The target was a ParB N-terminal domain-containing protein from Thermoprotei.

Target sequence: MTTTQNYQYLTNLLTKLELKTCVVDIKTLRPHEEVIAEKVNQVKRDILSRGYVKYPVLVDLKTFVILDGHHRVEALKQLGFDKAPVFFVDYSKSYIIVKSFRKDFNVTKQLVVEAGLSNRLLPPKTSRHILVRIPLPSSFVPIYILSSSRYNWCLPTIEKLLTFNTSN

Starting minibinder: NEALRFRTMVQLVQTVVEEEIQEILRELQLTEEQTEKLREILKEFMEKAKKVEDTGNYEALKKLVKDYVDKVMEVLN

Co-folded model of the target and the binder:
Amino acid sequence: MTTTQNYQYLTNLLTKLELKTCVVDIKTLRPHEEVIAEKVNQVKRDILSRGYVKYPVLVDLKTFVILDGHHRVEALKQLGFDKAPVFFVDYSKSYIIVKSFRKDFNVTKQLVVEAGLSNRLLPPKTSRHILVRIPLPSSFVPIYILSSSRYNWCLPTIEKLLTFNTSN
Amino acid sequence: NEALRFRTMVQLVQTVVEEEIQEILRELQLTEEQTEKLREILKEFMEKAKKVEDTGNYEALKKLVKDYVDKVMEVLN
């Protein structure tokens, strides 16, 4: 008999958003790192020329701290959009790791969360976040749905949800 | 912006819950009784979620989600 503990996370609030791509109000997101203005401008041009956002912003579902995608969020904001595509993770899990871009400084998950919660941002190019054996889904979210003032909503992930429930 | 984050969390969960029920109704061969029970569970969840949306009460939201999951599992057993 599989212990009830092995399936508890499937029955609670956190599992509803874990590994979901959602369209979320930018105002709810907490950056943890400063952006580079020239990179923001490059990302703005890329988004405008394509008409979509290829990859979602990586966000901790518990704190709404941005883990990866600061330049995309700032670019969308400067372009006048109020929404961003977000891939939610549980930052406490081992499938997401953080590494330092800096030789003289170690970056921990605690440091990242503290920076986001305190709004005392780390310098640009400080942290690198890597998903372990979970592919970041490409979302191809058209920019015309990112200016809607109506709703925060999640993309359908029925096959992934069913696989997640049966494989755990 | 904590109130906005909580409201956003509730809205996102509502869209996930609706899709879960619709997928169950599409994919499983359910009795008419099971189908009616799932539709009532969805309706009840949406009504309660709307009442919770502006409260900032995380424990109430957690309980609502757990109750929803328990009810769905009971119907499908």

All structures and outcomes below were predicted by computation, and none was measured.

## Step 1: T15S, E23K

Variant T15S/E23K behaved as an improved binder in the prediction and became the incumbent. In the binder's first helix, Ser15 kept threonine's contact with target Trp153 and its hydrogen bond to the Cys154 backbone, and it now also packed against Cys154. Binder position 23 had no steady partner before or after. Losing a methyl group may have allowed a closer fit, but neither mutation was tested alone.

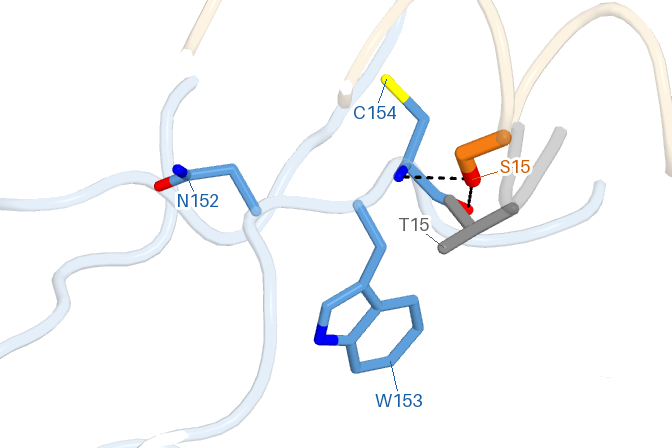
T15S beside target Asn152, Trp153 and Cys154, with the old side chain gray, the new one orange and target residues blue. Throughout, dashed lines are the polar contacts of just the one model drawn; the description keeps to bonds found in a majority of the models.

## Step 2: E20D, I24K

E20D with I24K was predicted to be unfavorable for binding and was discarded. Binder Glu20 had lain against target Lys16 in a salt bridge, whereas Asp20 made no lasting contact, perhaps because it was one methylene too short. Neither isoleucine nor lysine at 24 engaged the target.

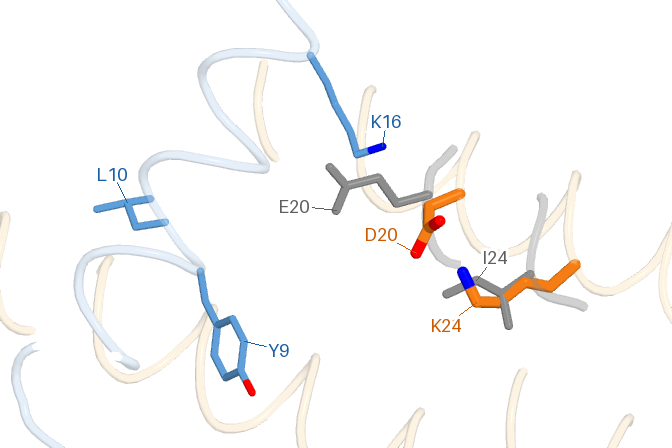
E20D and I24K with target Tyr9, Leu10 and Lys16.

## Step 3: T8S, V13I, K23Y

In silico, the T8S/V13I/K23Y variant's affinity declined sharply relative to the incumbent. Binder Ser8 kept a hydrogen bond to target Asn152 and added one to Asp25, but lost threonine's packing against Thr28, Phe64 and Asn152. Binder Ile13 met target Leu13 more fully than valine had, and position 23 stayed uninvolved. Trading packing for a polar contact may have been costly, although the contacts did not single out a cause.

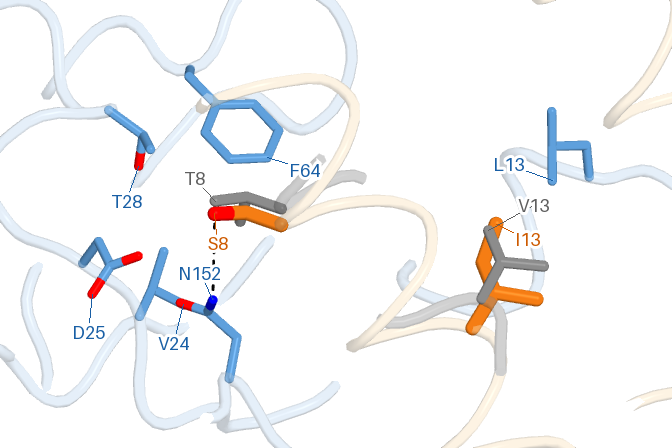
T8S and V13I with target Leu13, Asp25, Thr28, Phe64 and Asn152.

## Step 4: E20S, K23E, V69L

Put simply, E20S, K23E and V69L were predicted to make the binder stick much less tightly. The variant could not be placed reliably on the target. Of the replaced residues, only Glu20 had held a steady contact, so the loss of its bridge to target Lys16 was a plausible contributor.

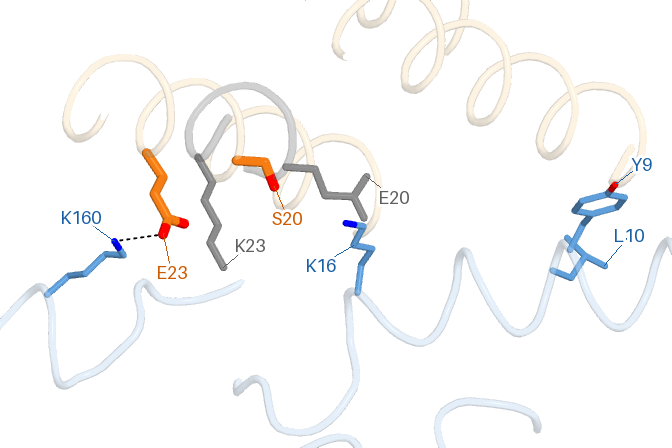
E20S and K23E with target Tyr9, Leu10, Lys16 and Lys160.

## Step 5: R5Y, Q11Y, E20K

Variant R5Y/Q11Y/E20K was modelled as a severely compromised binder, with no dependable pose. Three polar links were at stake: binder Arg5 to the backbone of target Thr28, binder Gln11 to target Asn152, and binder Glu20 to target Lys16. Lysine at 20 would also have faced a like charge.

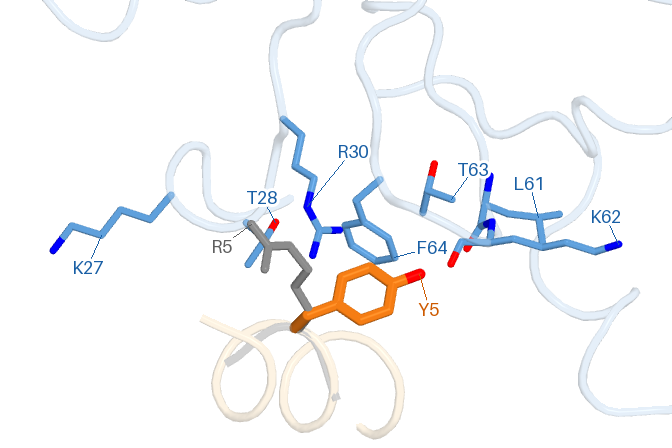
R5Y, overlaid on the earlier pose, with target Lys27, Thr28, Arg30 and Phe64.

## Step 6: Q11W, L12V

Q11W with L12V was computed to be strongly unfavorable for binding, and no convincing complex emerged. Binder Leu12 had nestled among target Leu17, Cys22, Val24, Phe88 and Trp153, a hydrophobic pocket that the shorter valine would probably underfill. Tryptophan at 11 was unlikely to reproduce glutamine's hydrogen bonds to target Asn152.

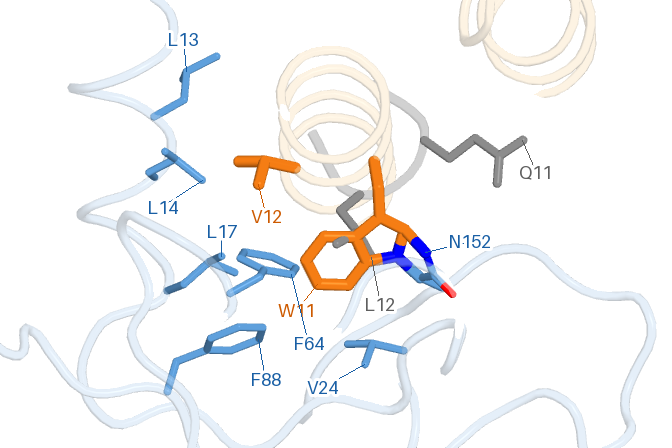
Q11W and L12V with target Leu17, Val24, Phe88 and Asn152.

## Step 7: T8A, E19D, I24L

In silico, the T8A/E19D/I24L variant's affinity improved over the incumbent, and all three mutations were carried forward. Binder Ala8 still touched target Asn152 but gave up the hydrogen bond and the contacts with Thr28 and Phe64. Binder Asp19 rested against target Pro156, as glutamate had, while binder Leu24 newly reached target Tyr7. That hydrophobic contact may have helped, but the credit could not be divided.

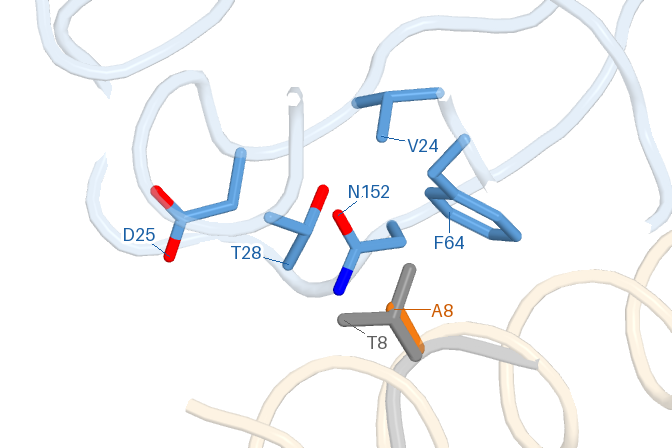
T8A with target Asp25, Thr28, Phe64 and Asn152.

## Step 8: K62Q, K66Q, D70Q

Put simply, K62Q, K66Q and D70Q were predicted to leave the binder sticking about as before, so the incumbent stayed. In the binder's third helix, position 62 still only grazed target Leu13, Gln66 brushed target Thr11, and position 70 remained free. Gains elsewhere, including binder Val69 against target Thr11, brought no clear benefit.

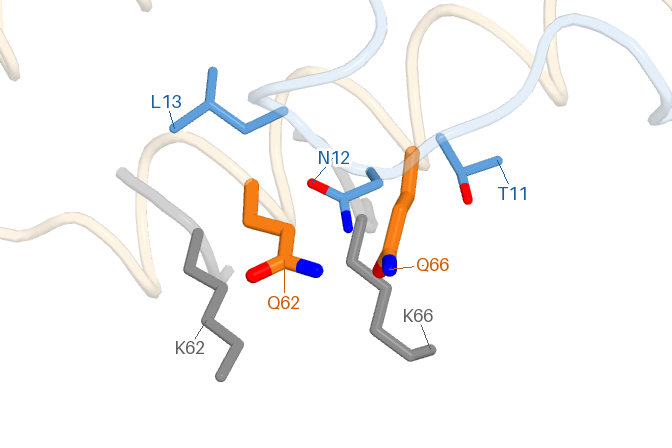
K62Q and K66Q with target Thr11, Asn12 and Leu13.

## Step 9: E20H, V69T

Variant E20H/V69T behaved as a badly compromised binder in the prediction. Binder Glu20 had contacted target Tyr9 and Leu10 and paired with Lys16, while binder Val69 had leaned on target Leu10. Neither replacement held a steady contact. Histidine lacked the negative charge and threonine was more polar than valine, so either could have contributed.

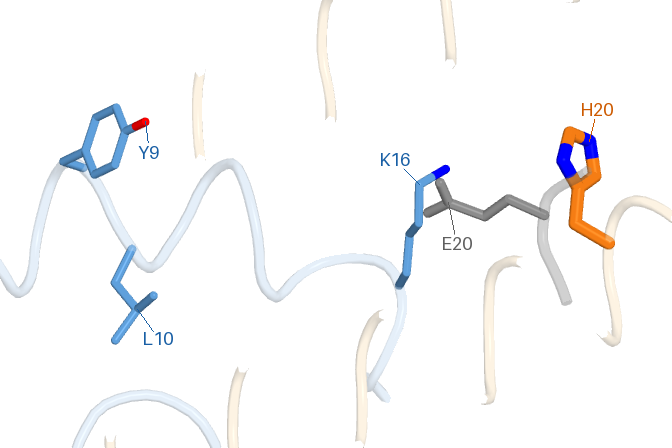
E20H with target Tyr9, Leu10 and Lys16.

## Step 10: E2W, R5N, K50W

Together, E2W, R5N and K50W were highly unfavorable for predicted binding and left the pose uncertain. Tryptophan could not replace the salt bridge from binder Glu2 to target Arg30, and asparagine probably lacked arginine's reach to target Thr28 and Phe64. Binder Lys50 had lain outside the interface.

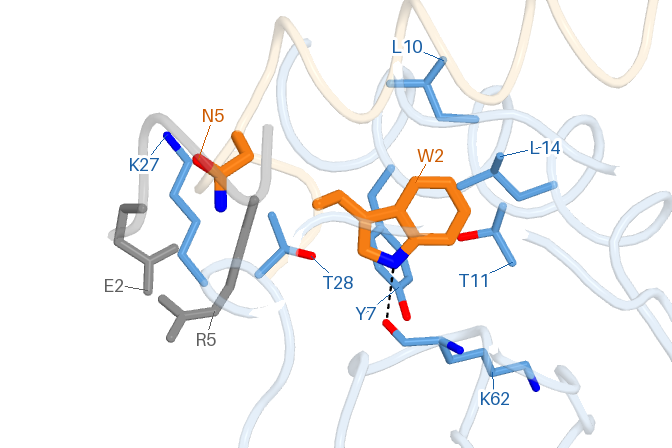
E2W and R5N with target Tyr7, Leu10, Lys27 and Thr28.

## Step 11: L4N, Q11Y

In silico, the L4N/Q11Y variant's affinity declined relative to the incumbent. Binder Asn4 preserved leucine's contact with target Lys27. Binder Gln11, however, had packed against target Tyr151 and hydrogen-bonded to both the backbone and side chain of Asn152, whereas tyrosine merely skimmed Asn152. The binder shifted, and its Leu12 lost target Leu17, suggesting that the glutamine amide had helped position the helix.

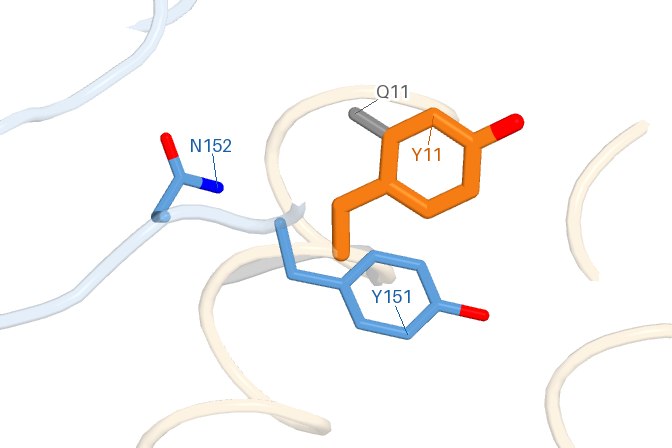
Q11Y with target Tyr151 and Asn152, the old binder overlaid on the new pose.

## Step 12: K62Q, K63A, V65A

Put simply, K62Q, K63A and V65A made the modelled binder stick more tightly, and this variant became the incumbent. The pose shifted. Where lysine had grazed target Leu13, binder Gln62 packed against target Tyr7 and Tyr9 and hydrogen-bonded to the backbones of Tyr9 and Leu10. Binder position 65 exchanged target Asn12 and Leu13 for Tyr9, while position 63 stayed unengaged. K62Q had formed no such bonds in step 8, so they probably depended on the accompanying mutations, perhaps on room left by the smaller Ala65.

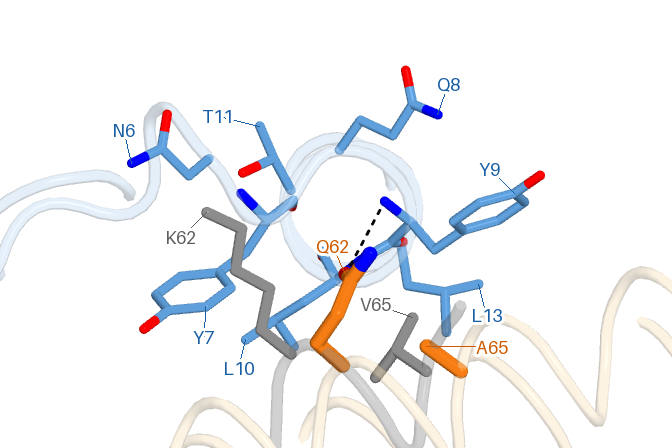
K62Q and V65A with target Tyr7, Tyr9, Leu10 and Leu13.

## Step 13: R5H, A8D

Variant R5H/A8D was predicted to be a much poorer binder. Binder His5 hydrogen-bonded to target Thr28 and touched Phe64, but lost arginine's bond to the Thr28 backbone. Binder Asp8 gained a hydrogen bond to target Asn152 and packing against Thr28, yet sat close to the negatively charged Asp25. Repulsion and the cost of stripping water from a carboxylate may have outweighed those gains.

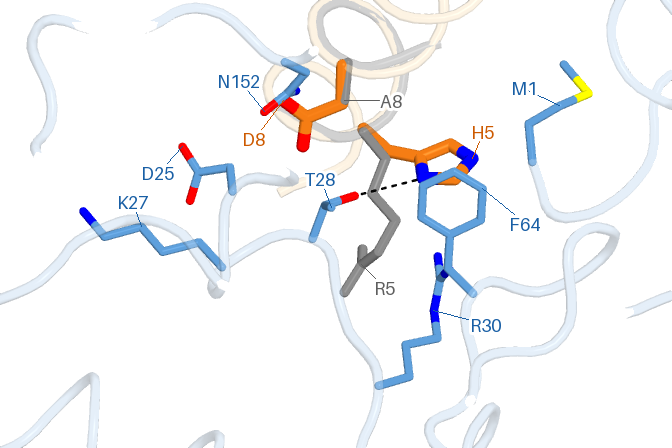
R5H and A8D with target Asp25, Thr28, Phe64 and Asn152.

## Step 14: A8D, Y58W, Q62V

The combination of A8D, Y58W and Q62V was computed to be very unfavorable for binding. Binder Asp8 hydrogen-bonded to target Thr28 and Asn152, while binder Gln11 lost a bond to that same asparagine. Binder position 58 moved from target Tyr7 to Leu10. Binder Val62 touched target Asn6, Tyr7 and Leu10 but had no amide to bond with their backbone, a likely part of the cost.

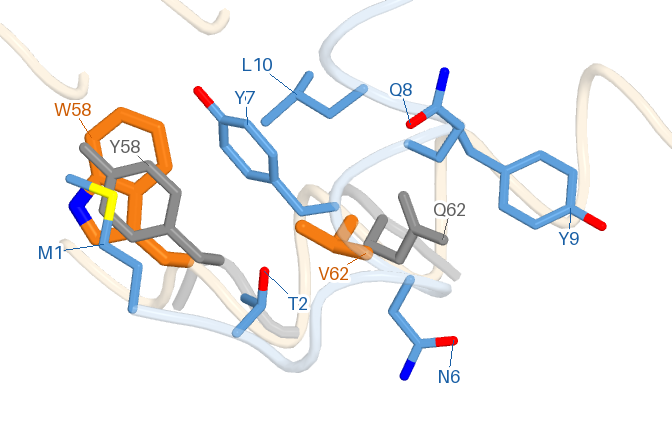
Y58W and Q62V with target Asn6, Tyr7, Tyr9 and Leu10.

## Step 15: A8M, V16E

In silico, the A8M/V16E variant's affinity fell far below the incumbent's. Binder Met8 added contacts with target Val24, Thr28 and Phe64. Binder Glu16 kept valine's partners, target Lys16 and Leu17, and gained a salt bridge to Lys20. These gains did not explain the result, but binder Leu12 lost target Phe64 and binder Ser15 stopped packing against target Cys154, hinting that the larger side chains disturbed the central fit.

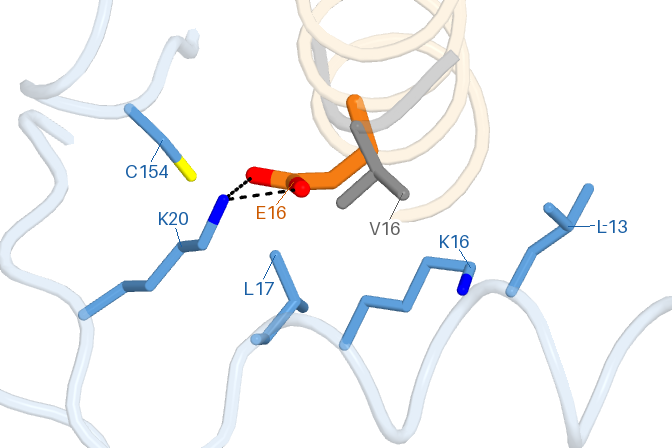
V16E with target Lys16, Leu17, Lys20 and Cys154.

## Step 16: R5E, Q14H, Y58E

Put simply, R5E, Q14H and Y58E greatly loosened the binder's predicted grip, and no trustworthy pose was found. Binder Arg5 had held target Thr28, binder Tyr58 had rested against target Tyr7, and binder Gln14 had lacked a steady partner. Although Arg5 sat near the like charge of target Arg30, reversing its charge did not rescue this combination.

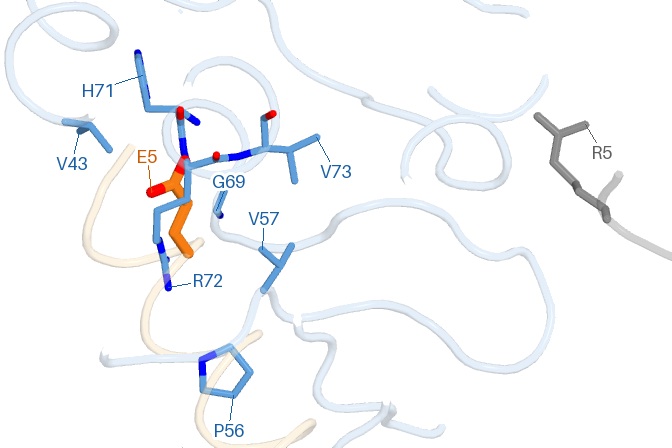
R5E, overlaid on the earlier pose, with target Val43, Pro56, His71 and Arg72.

## The resulting design

The best design came from step 12. It carried T8A, T15S, E19D, E23K, I24L, K62Q, K63A and V65A, and its predicted binding was far better than that of the starting design, with a confidently modelled interface.

Final sequence: NEALRFRAMVQLVQSVVEDEIQKLLRELQLTEEQTEKLREILKEFMEKAKKVEDTGNYEALQALAKDYVDKVMEVLN

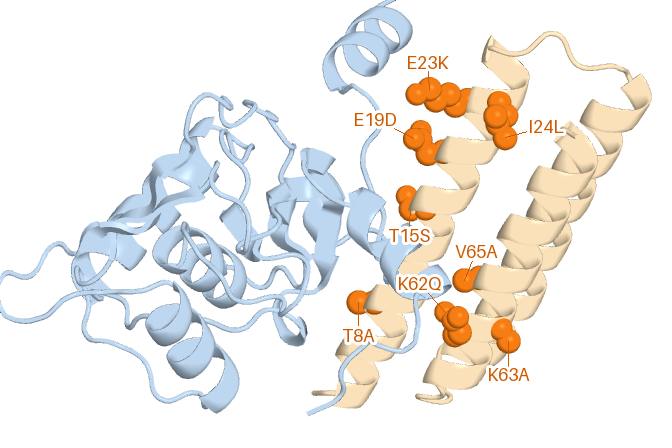
The final complex, with the target pale blue, the binder pale orange and side chains that differ from the start as orange spheres.

## What the target favored

Because mutations always came in groups, preferences at single positions remained inferences. The predictions favored a first helix that placed Leu12 in the target's hydrophobic pocket around Leu17, Phe88 and Trp153, flanked by the binder's compact Ala8, Ser15 and Val16. Polar side chains of sufficient reach secured it: arginine at 5 for the target's Thr28 backbone, glutamine at 11 for Asn152, and glutamates at 2 and 20 for Arg30 and Lys16. On the third helix, glutamine at 62, accompanied by alanines at 63 and 65, suited the target's Tyr7 to Leu10 segment.

The predictions disfavored every variant that replaced binder Arg5, Gln11 or Glu20, shortened Leu12, put serine, aspartate or methionine at 8, or put glutamate at 16, even when the variant gained new contacts.